The starting design was an 82-residue helical minibinder modelled against a bacterial hypoxanthine phosphoribosyltransferase, an enzyme of purine salvage. All structures and judgments of binding here came from calculation, and none was checked by experiment.

Target sequence: MTDMASSAPPPAGEVLIPKAAIRARIGELGEKITADLSDADGAPLLIGVLKGSTIFMADLARSIPLHLEFDFMSISTYAQTGPQSGVVRILKDLDLDIAGRDVLMVEDIVDTGLTLTYLLRSLGSRRPRSIRTVTLLDKSARRIVPVPVEYVGFEIPDVFVVGYGLDFQGRYRNVGDILAINDVPRLASDPALLVPDLFGLSRNP

Starting binder: MAYDDYSKKELIEHMLRLVRIILRNMKEYGYLDPDAEEVIHEFAAFFGLDAEEMFDAAENNDPDDIQQAMLEIVIRHFKKNR

Predicted starting complex, target first:
Amino acid sequence: MTDMASSAPPPAGEVLIPKAAIRARIGELGEKITADLSDADGAPLLIGVLKGSTIFMADLARSIPLHLEFDFMSISTYAQTGPQSGVVRILKDLDLDIAGRDVLMVEDIVDTGLTLTYLLRSLGSRRPRSIRTVTLLDKSARRIVPVPVEYVGFEIPDVFVVGYGLDFQGRYRNVGDILAINDVPRLASDPALLVPDLFGLSRNP
Amino acid sequence: MAYDDYSKKELIEHMLRLVRIILRNMKEYGYLDPDAEEVIHEFAAFFGLDAEEMFDAAENNDPDDIQQAMLEIVIRHFKKNR
């Protein structure tokens, strides 16, 4: 029930993690990953899971002063395959052979652990020398299946988030902050709800 | 298949976590929203359960009955796959 004494509804979203905090944390993650991978045999391979990890991976890679190689994967989601699929499958697989490589999986968020578990099993069968995971966000309250994550940017509560690569229906990925959405049903009924406030011409210097 | 590497006890434990997510979502919104629907589909796909059956268990039962409905699906799954 909204506040009927006020002429304005409450905000649908608010900054959970500001861009300055994200930048600082990525620097810290980069230092730790650099130290851990400095003895790698050959160039470590970063694997981004499309599309949500793209911004994080770009910023993280630039904080790691090692020679890195990049590759990307995409897997099916419910919206792409529909309920009749019943099977998780790879839509875009890697271009590179990972046998014998030191691999770093790059995720925007880990919540249920189901997708990451699937990916780790699939990639593990290709016999990399090592495989580790970095995630910007860990929503451990949503965990269904335990999964190892060696590097975590931020632990977050069980709230819906957009920004910094994370989307709602393809929107808001390029917001610089991570926003917690306070009213998911309202956003679901009006997916572009936040666009005027976040991307108005006079508001983005 | 990745879902073949679990026991009945493990799947029930994971199912209980799914139910907890669903019940929290329904308490907050009063219905099963698209975010919770996606989690149900992800769970069903990962473990090889019937996604439509899992949806029906969440959508067509009072909150107090959802856990039992999903438990019946899980139990049938193990009967068929033994």

The binder's first helix lay across the target loop bearing Ile144, and its Arg24 formed a salt bridge with the target's Asp158. The second helix ran from the target's Arg142 past Thr112 and Leu114 to Tyr78, while the binder's Tyr29 and Tyr31 reached the target's Pro185. Throughout, residues numbered below 60 belong to the binder and those above 70 to the target.

Step 1 combined R24Q, H41S, F43M and A45I. Arg24 had paired with Asp158, His41 had hydrogen-bonded to Tyr78, Phe43 had rested on Ile144, and Ala45 had grazed Gly86 to Val88. The result was a large predicted loss. The variant could not be placed reliably on the target, and no single substitution could be blamed.

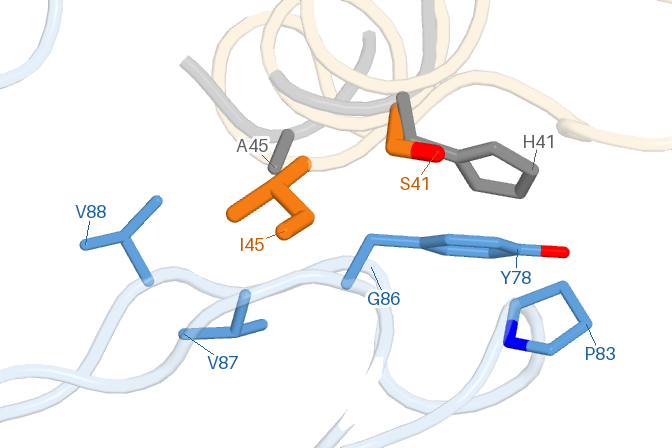
A45I and H41S on the earlier design's pose near the target's Tyr78, Val87 and Val88, with old side chains gray, new ones orange and target residues blue. Dashes in these pictures mark polar contacts in a single prediction; the text follows the consensus of the predictions, so the two can differ.

Step 2 made H14L and A36V. His14 had touched Ile144 and Val145 and hydrogen-bonded to the Ile144 backbone, whereas Ala36 had no consistent contact. Predicted binding was stronger, and this became the best design so far. Leu14 gave up the hydrogen bond but kept both nonpolar neighbors, which plausibly suited a leucine. Val36 brushed Arg142, Pro34 met Phe168, and Asp35 gained a salt bridge to Lys139. The credit could not be divided between the substitutions.

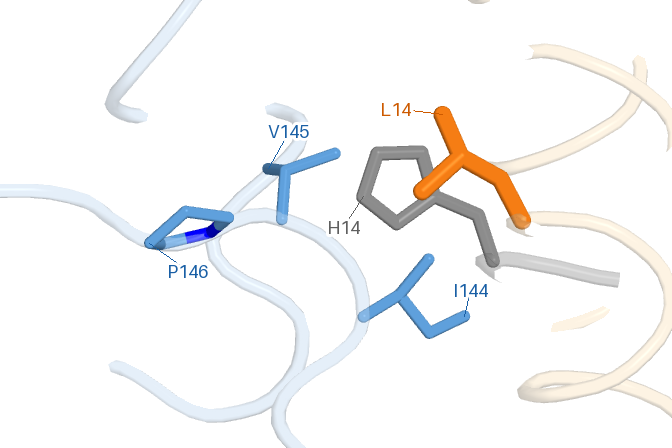
H14L beside the target's Ile144, Val145 and Pro146.

In step 3, D5E lengthened an acidic side chain that formed a salt bridge with the target's Arg121. It was predicted to be tolerated, without advantage, and was not kept. Glu5 made the same bridge, suggesting that this loop could accommodate either length.

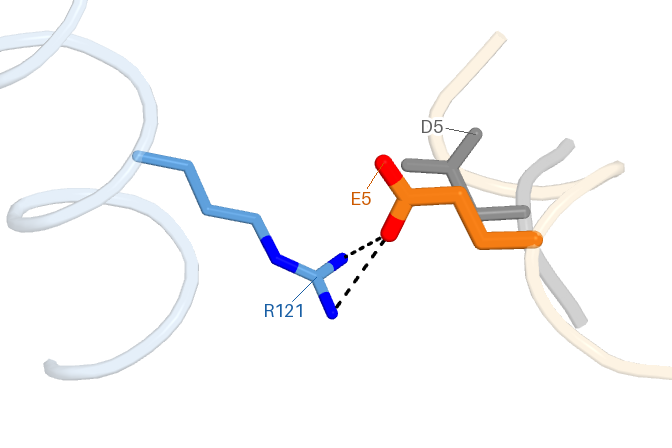
D5E beside the target's Arg121.

Step 4, A2G, altered a residue whose backbone hydrogen-bonded to Arg121. Predicted binding was essentially unchanged, and Ala2 stayed. Gly2 made only glancing contact with the arginine, so that bond near the chain's end probably contributed little.

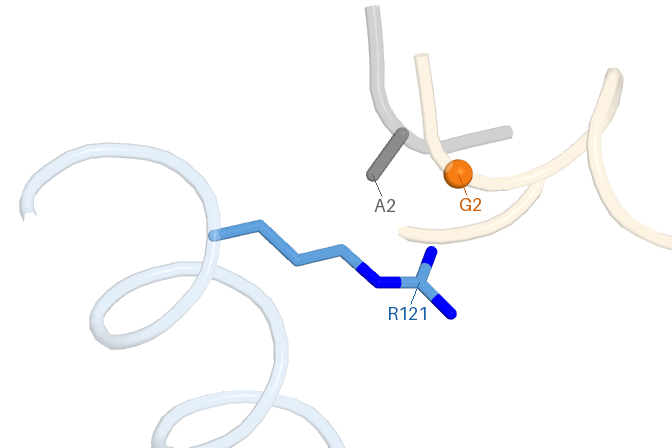
A2G near the target's Arg121.

Step 5 tested F43L on the second helix, where Phe43 touched both Leu114 and Ile144 of the target. The calculation strongly disfavored it, and no dependable binding pose emerged. Leucine is also hydrophobic, so the size or flat shape of the ring was probably needed to span these two residues.

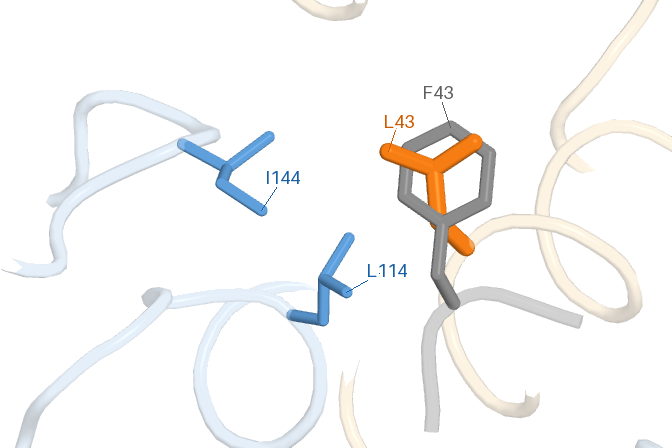
F43L with the target's Leu114 and Ile144.

Step 6 introduced Y31M in the loop between the first two helices, where Tyr31 had leaned on Pro185. This gave a predicted gain and was carried forward. Met31 reached Val184 and Ala188 as well as Pro185, its flexible chain apparently fitting this nonpolar patch better than the ring. Asp33 also met Phe160, although the Asp35 bridge to Arg142 and the Phe46 contact with Tyr118 were lost.

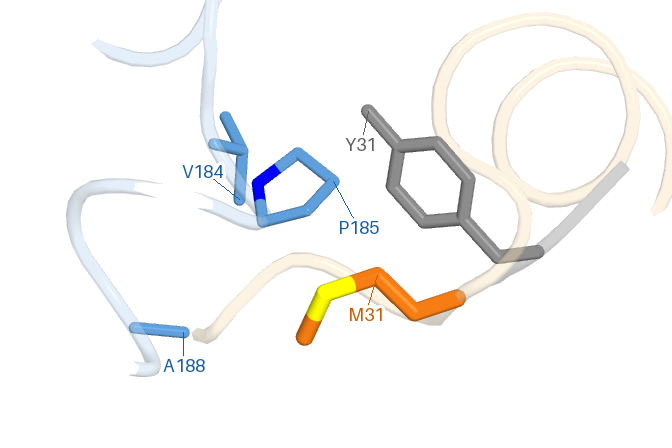
Y31M against the target's Val184, Pro185 and Ala188.

In step 7, Y3M replaced a tyrosine lying against the target's Arg121. The calculation was indifferent, and Tyr3 was retained. Met3 found no lasting partner, but Met1 moved against Arg121 and may have compensated.

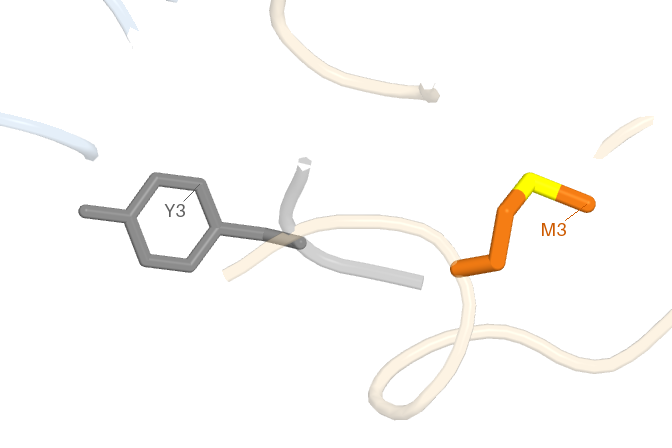
Y3M with the old binder laid onto the new pose and no target residue near enough to draw.

Step 8 combined D4L, H41K and F46V. Asp4 had lacked a stable contact, His41 had lain against Tyr78, and Phe46 against Leu114 and Thr117. The variant was expected to be a stronger binder and became the best design so far. The pose shifted, with Leu4 covering Thr117, Tyr118 and Arg121, Val46 touching Leu114 and Tyr118, and Lys41 staying on Tyr78. Tyr3 gained a hydrogen bond to the Gly86 backbone, and Tyr6 to Arg121. Added nonpolar cover of the target helix was a plausible cause, though no substitution was isolated.

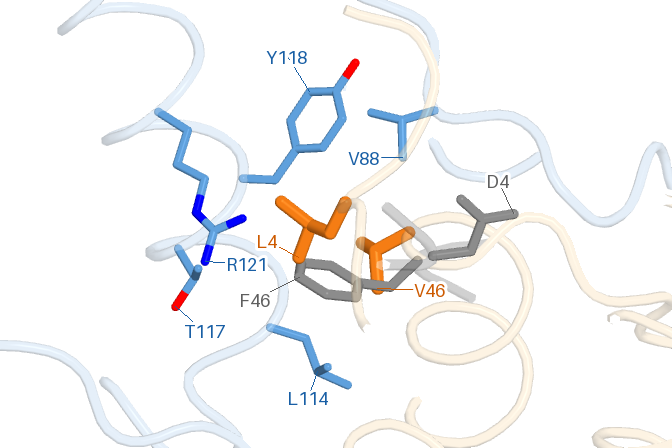
F46V and D4L near the target's Leu114, Thr117, Tyr118 and Arg121.

Step 9 made A2I, I21V, R24Q and V46M. Ala2 had skimmed Tyr118, Ile21 had touched Arg142 and Ile144, Arg24 had paired with Asp158, and Val46 had contacted Leu114 and Tyr118. Predicted binding was much weaker. Ile2 reached Arg121 and Ser122, and Met46 added Val88, but Val21 fell short of Ile144 and Gln24 made no regular contact. Losing that packing and the salt bridge likely outweighed the additions.

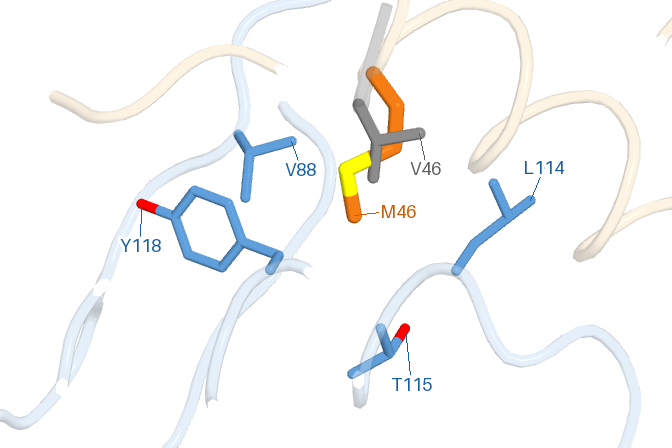
V46M among the target's Val88, Leu114 and Tyr118.

Step 10 changed charges with E28R, E38H and K41E. Neither glutamate had engaged the target consistently, while Lys41 had rested on Tyr78. The set was disfavored by the calculation. Arg28 reached Val159, but His38 only brushed Thr77 and Glu41 made scant contact with Thr77 and Tyr78. The hydrogen bonds of Tyr3 and Tyr6 also disappeared, which may have contributed.

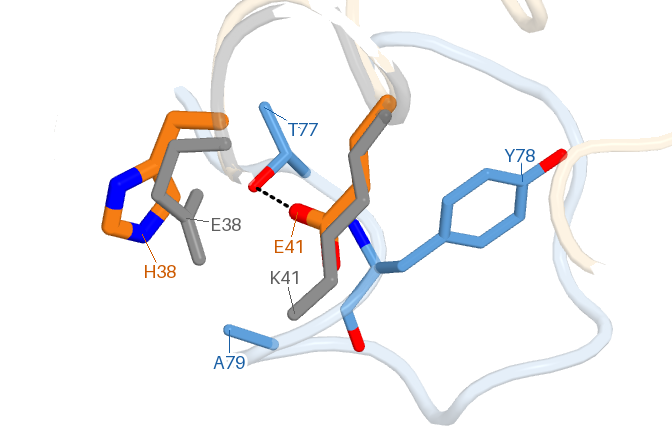
K41E and E38H near the target's Thr77 and Tyr78.

Step 11 combined Y6N, L14A, D33N and F43V. Tyr6 had bonded to Arg121, Leu14 had covered Ile144 and Val145, Asp33 had touched Val184, and Phe43 had spanned Leu114 and Ile144. A large predicted loss followed. Asn33 kept its contact, but Asn6 disengaged, Ala14 scarcely reached Ile144, and Val43 touched only Leu114. Stripping hydrophobic bulk from around Ile144 was a likely cause, consistent with step 5.

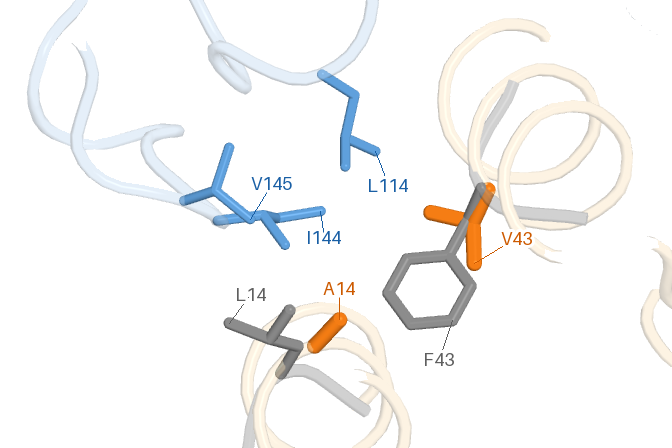
F43V and L14A around the target's Leu114, Ile144 and Val145.

Step 12 made Y6Q, D35E, V36A and A45F. Tyr6 had bonded to Arg121, and Asp35 had paired with Arg142 beside Phe160 and the like-charged Asp111. Val36 had grazed Arg142, and Ala45 had sat against Thr77 and Val87. The combination was predicted to be severely damaging. Glu35 added a bridge to Lys139, Ala36 still grazed Arg142, and Phe45 reached Val88 and Tyr118, but Gln6 lost Arg121. These contacts did not readily explain so large a loss.

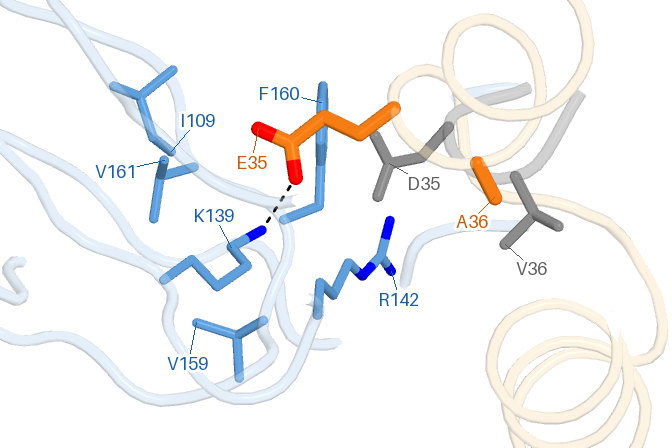
D35E and V36A near the target's Lys139, Arg142 and Phe160.

Step 13 tested E28R alone, at a first-helix position with no persistent contact. The variant was expected to be a weaker binder and was set aside. Arg28 only skimmed Asp158 and Val159. Arg24 and Tyr29 gained hydrogen bonds to the target backbone, but Tyr3 lost its bond to Gly86, and Leu4 left Thr117 and Arg121. Gains at one end of the interface seemed to cost contacts at the other.

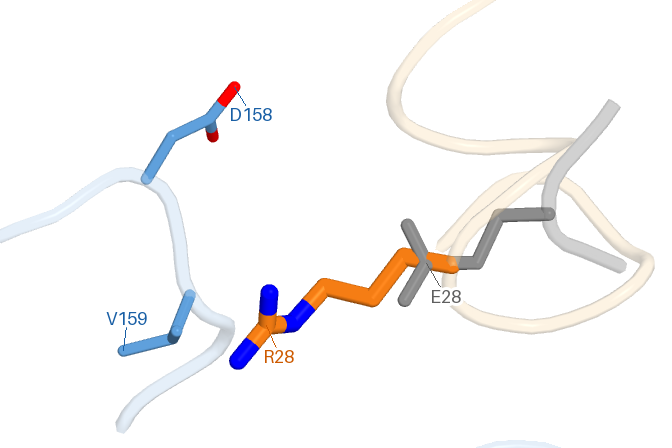
E28R near the target's Asp158 and Val159.

Step 14 combined E42K, A45F, L49W and A51K. Glu42 had hydrogen-bonded to Thr112 and Thr115 and touched Leu114, close to Asp111. Ala45 had met Thr77 and Val87, Leu49 had brushed Ser85 and Gly86, and Ala51 had grazed Tyr78. Predicted binding was far weaker, with no credible pose. Lysine cannot accept hydrogen bonds as glutamate does, and the added bulk may also have crowded the interface.

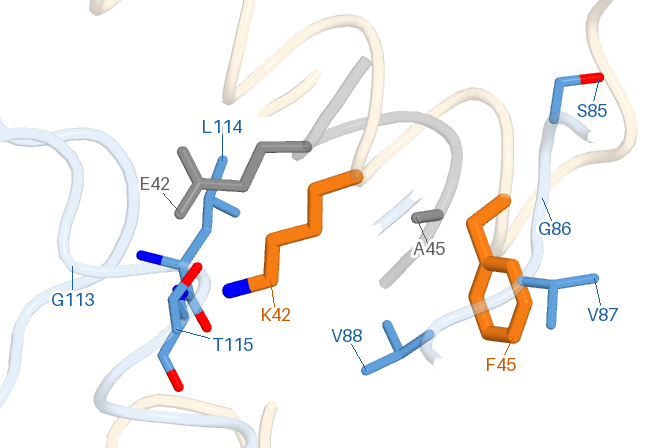
E42K and A45F on the earlier design's pose, near the target's Val87, Val88, Leu114 and Thr115.

Step 15 made D5T, V36L, E42S and A45V. Asp5 and Val36 had lightly touched Arg121 and Arg142, respectively, Glu42 had bonded to both threonines, and Ala45 had lain against Thr77 and Val87. This produced a predicted loss. In a shifted pose, Thr5 was out of contact, Leu36 settled on Arg142, and Val45 contacted Tyr78 and Gly86 to Val88. Ser42 was apparently too short to reach the threonines, a loss the extra packing may not have offset.

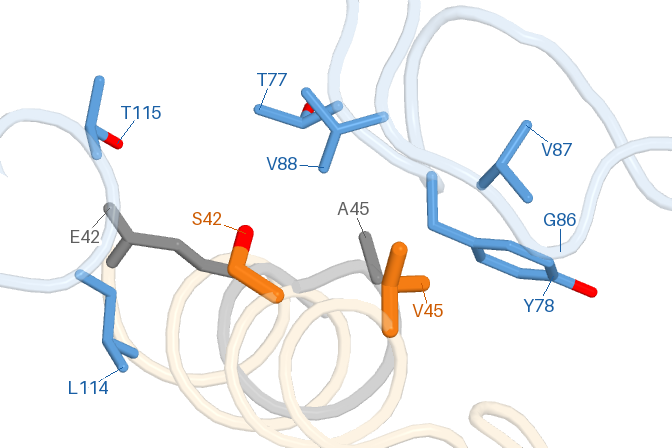
A45V and E42S near the target's Tyr78, Val87, Val88, Leu114 and Thr115.

Step 16 combined R24Y, K41M, E42L and F43L. The original residues had engaged, in order, Asp158, Tyr78, the two threonines, and Leu114 with Ile144. The calculation heavily disfavored the variant and could not settle on a pose. F43L alone had done as much in an earlier design, so the other substitutions could not be judged.

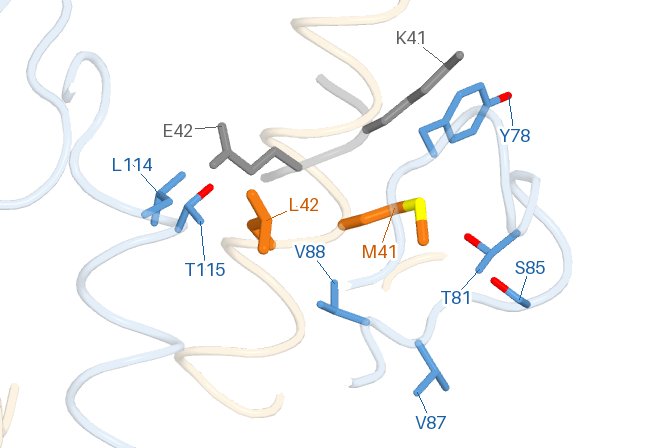
E42L and K41M near the target's Tyr78, Leu114 and Thr115.

Step 17 made E28R, D33A, V39N and V46L. Glu28 had lacked a partner, Asp33 had touched Val184, Val39 had rested on Thr112, and Val46 on Leu114 and Tyr118. The set was predicted to be advantageous and was kept. Asn39 stayed on Thr112 and added hydrogen bonds to Asp111 and Arg142, as suits an amide that both donates and accepts. Leu46 extended to Val88, Ala33 kept Val184, and Arg28 bonded to the Asp158 backbone and touched Val159. Tyr3 and Tyr6 again lost their hydrogen bonds. Since E28R alone had been disfavored, the gain probably depended on the accompanying substitutions.

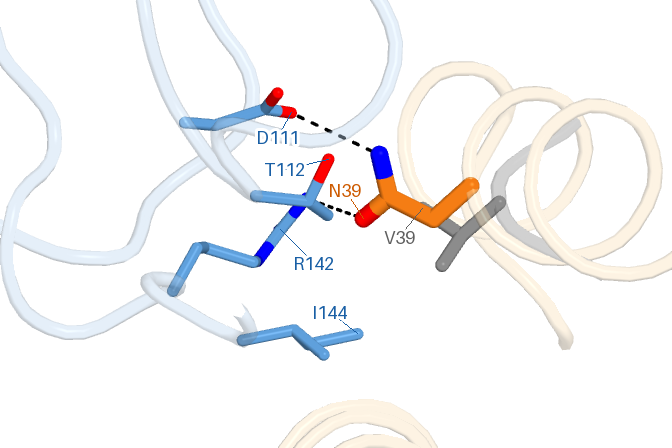
V39N among the target's Asp111, Thr112, Arg142 and Ile144.

This variant was the best overall, with a confidently modelled interface and much stronger predicted binding than the start. It carried D4L, H14L, E28R, Y31M, D33A, A36V, V39N, H41K and F46L.

Final binder: MAYLDYSKKELIELMLRLVRIILRNMKRYGMLAPDVEENIKEFAALFGLDAEEMFDAAENNDPDDIQQAMLEIVIRHFKKNR

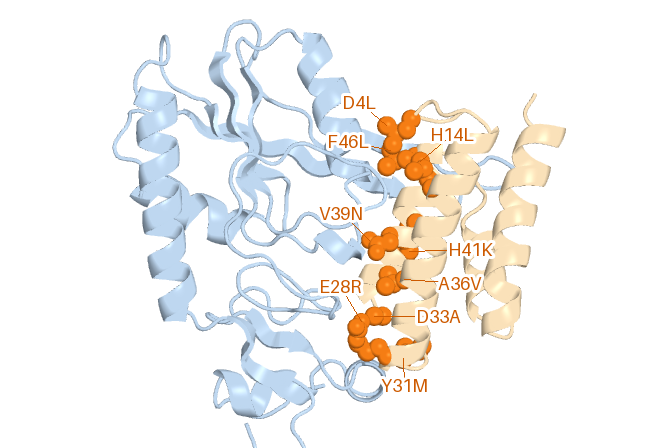
The final complex, with the target pale blue, the binder pale orange and side chains that differ from the start as orange spheres.

For this target, the predictions favored a hydrophobic center, with the binder's Leu14, Leu18 and Ile21 around the target's Ile144 and, most clearly, Phe43 spanning Ile144 and Leu114. Nonpolar side chains also suited the flanks, with Met31 on the Val184 to Ala188 patch and Leu4 and Leu46 near Tyr118. The favored polar contacts were Arg24 with the target's Asp158, Asp35 with Lys139 and Arg142, Asn39 with Asp111 and Arg142, and Glu42 with Thr112 and Thr115. Binder positions 2, 3 and 5 tolerated the single substitutions tried.

The calculations argued against shrinking Phe43 or introducing Arg28 on its own. Variants that replaced Arg24 or Glu42, or enlarged Ala45, were also consistently disfavored, although those substitutions were only tested alongside others.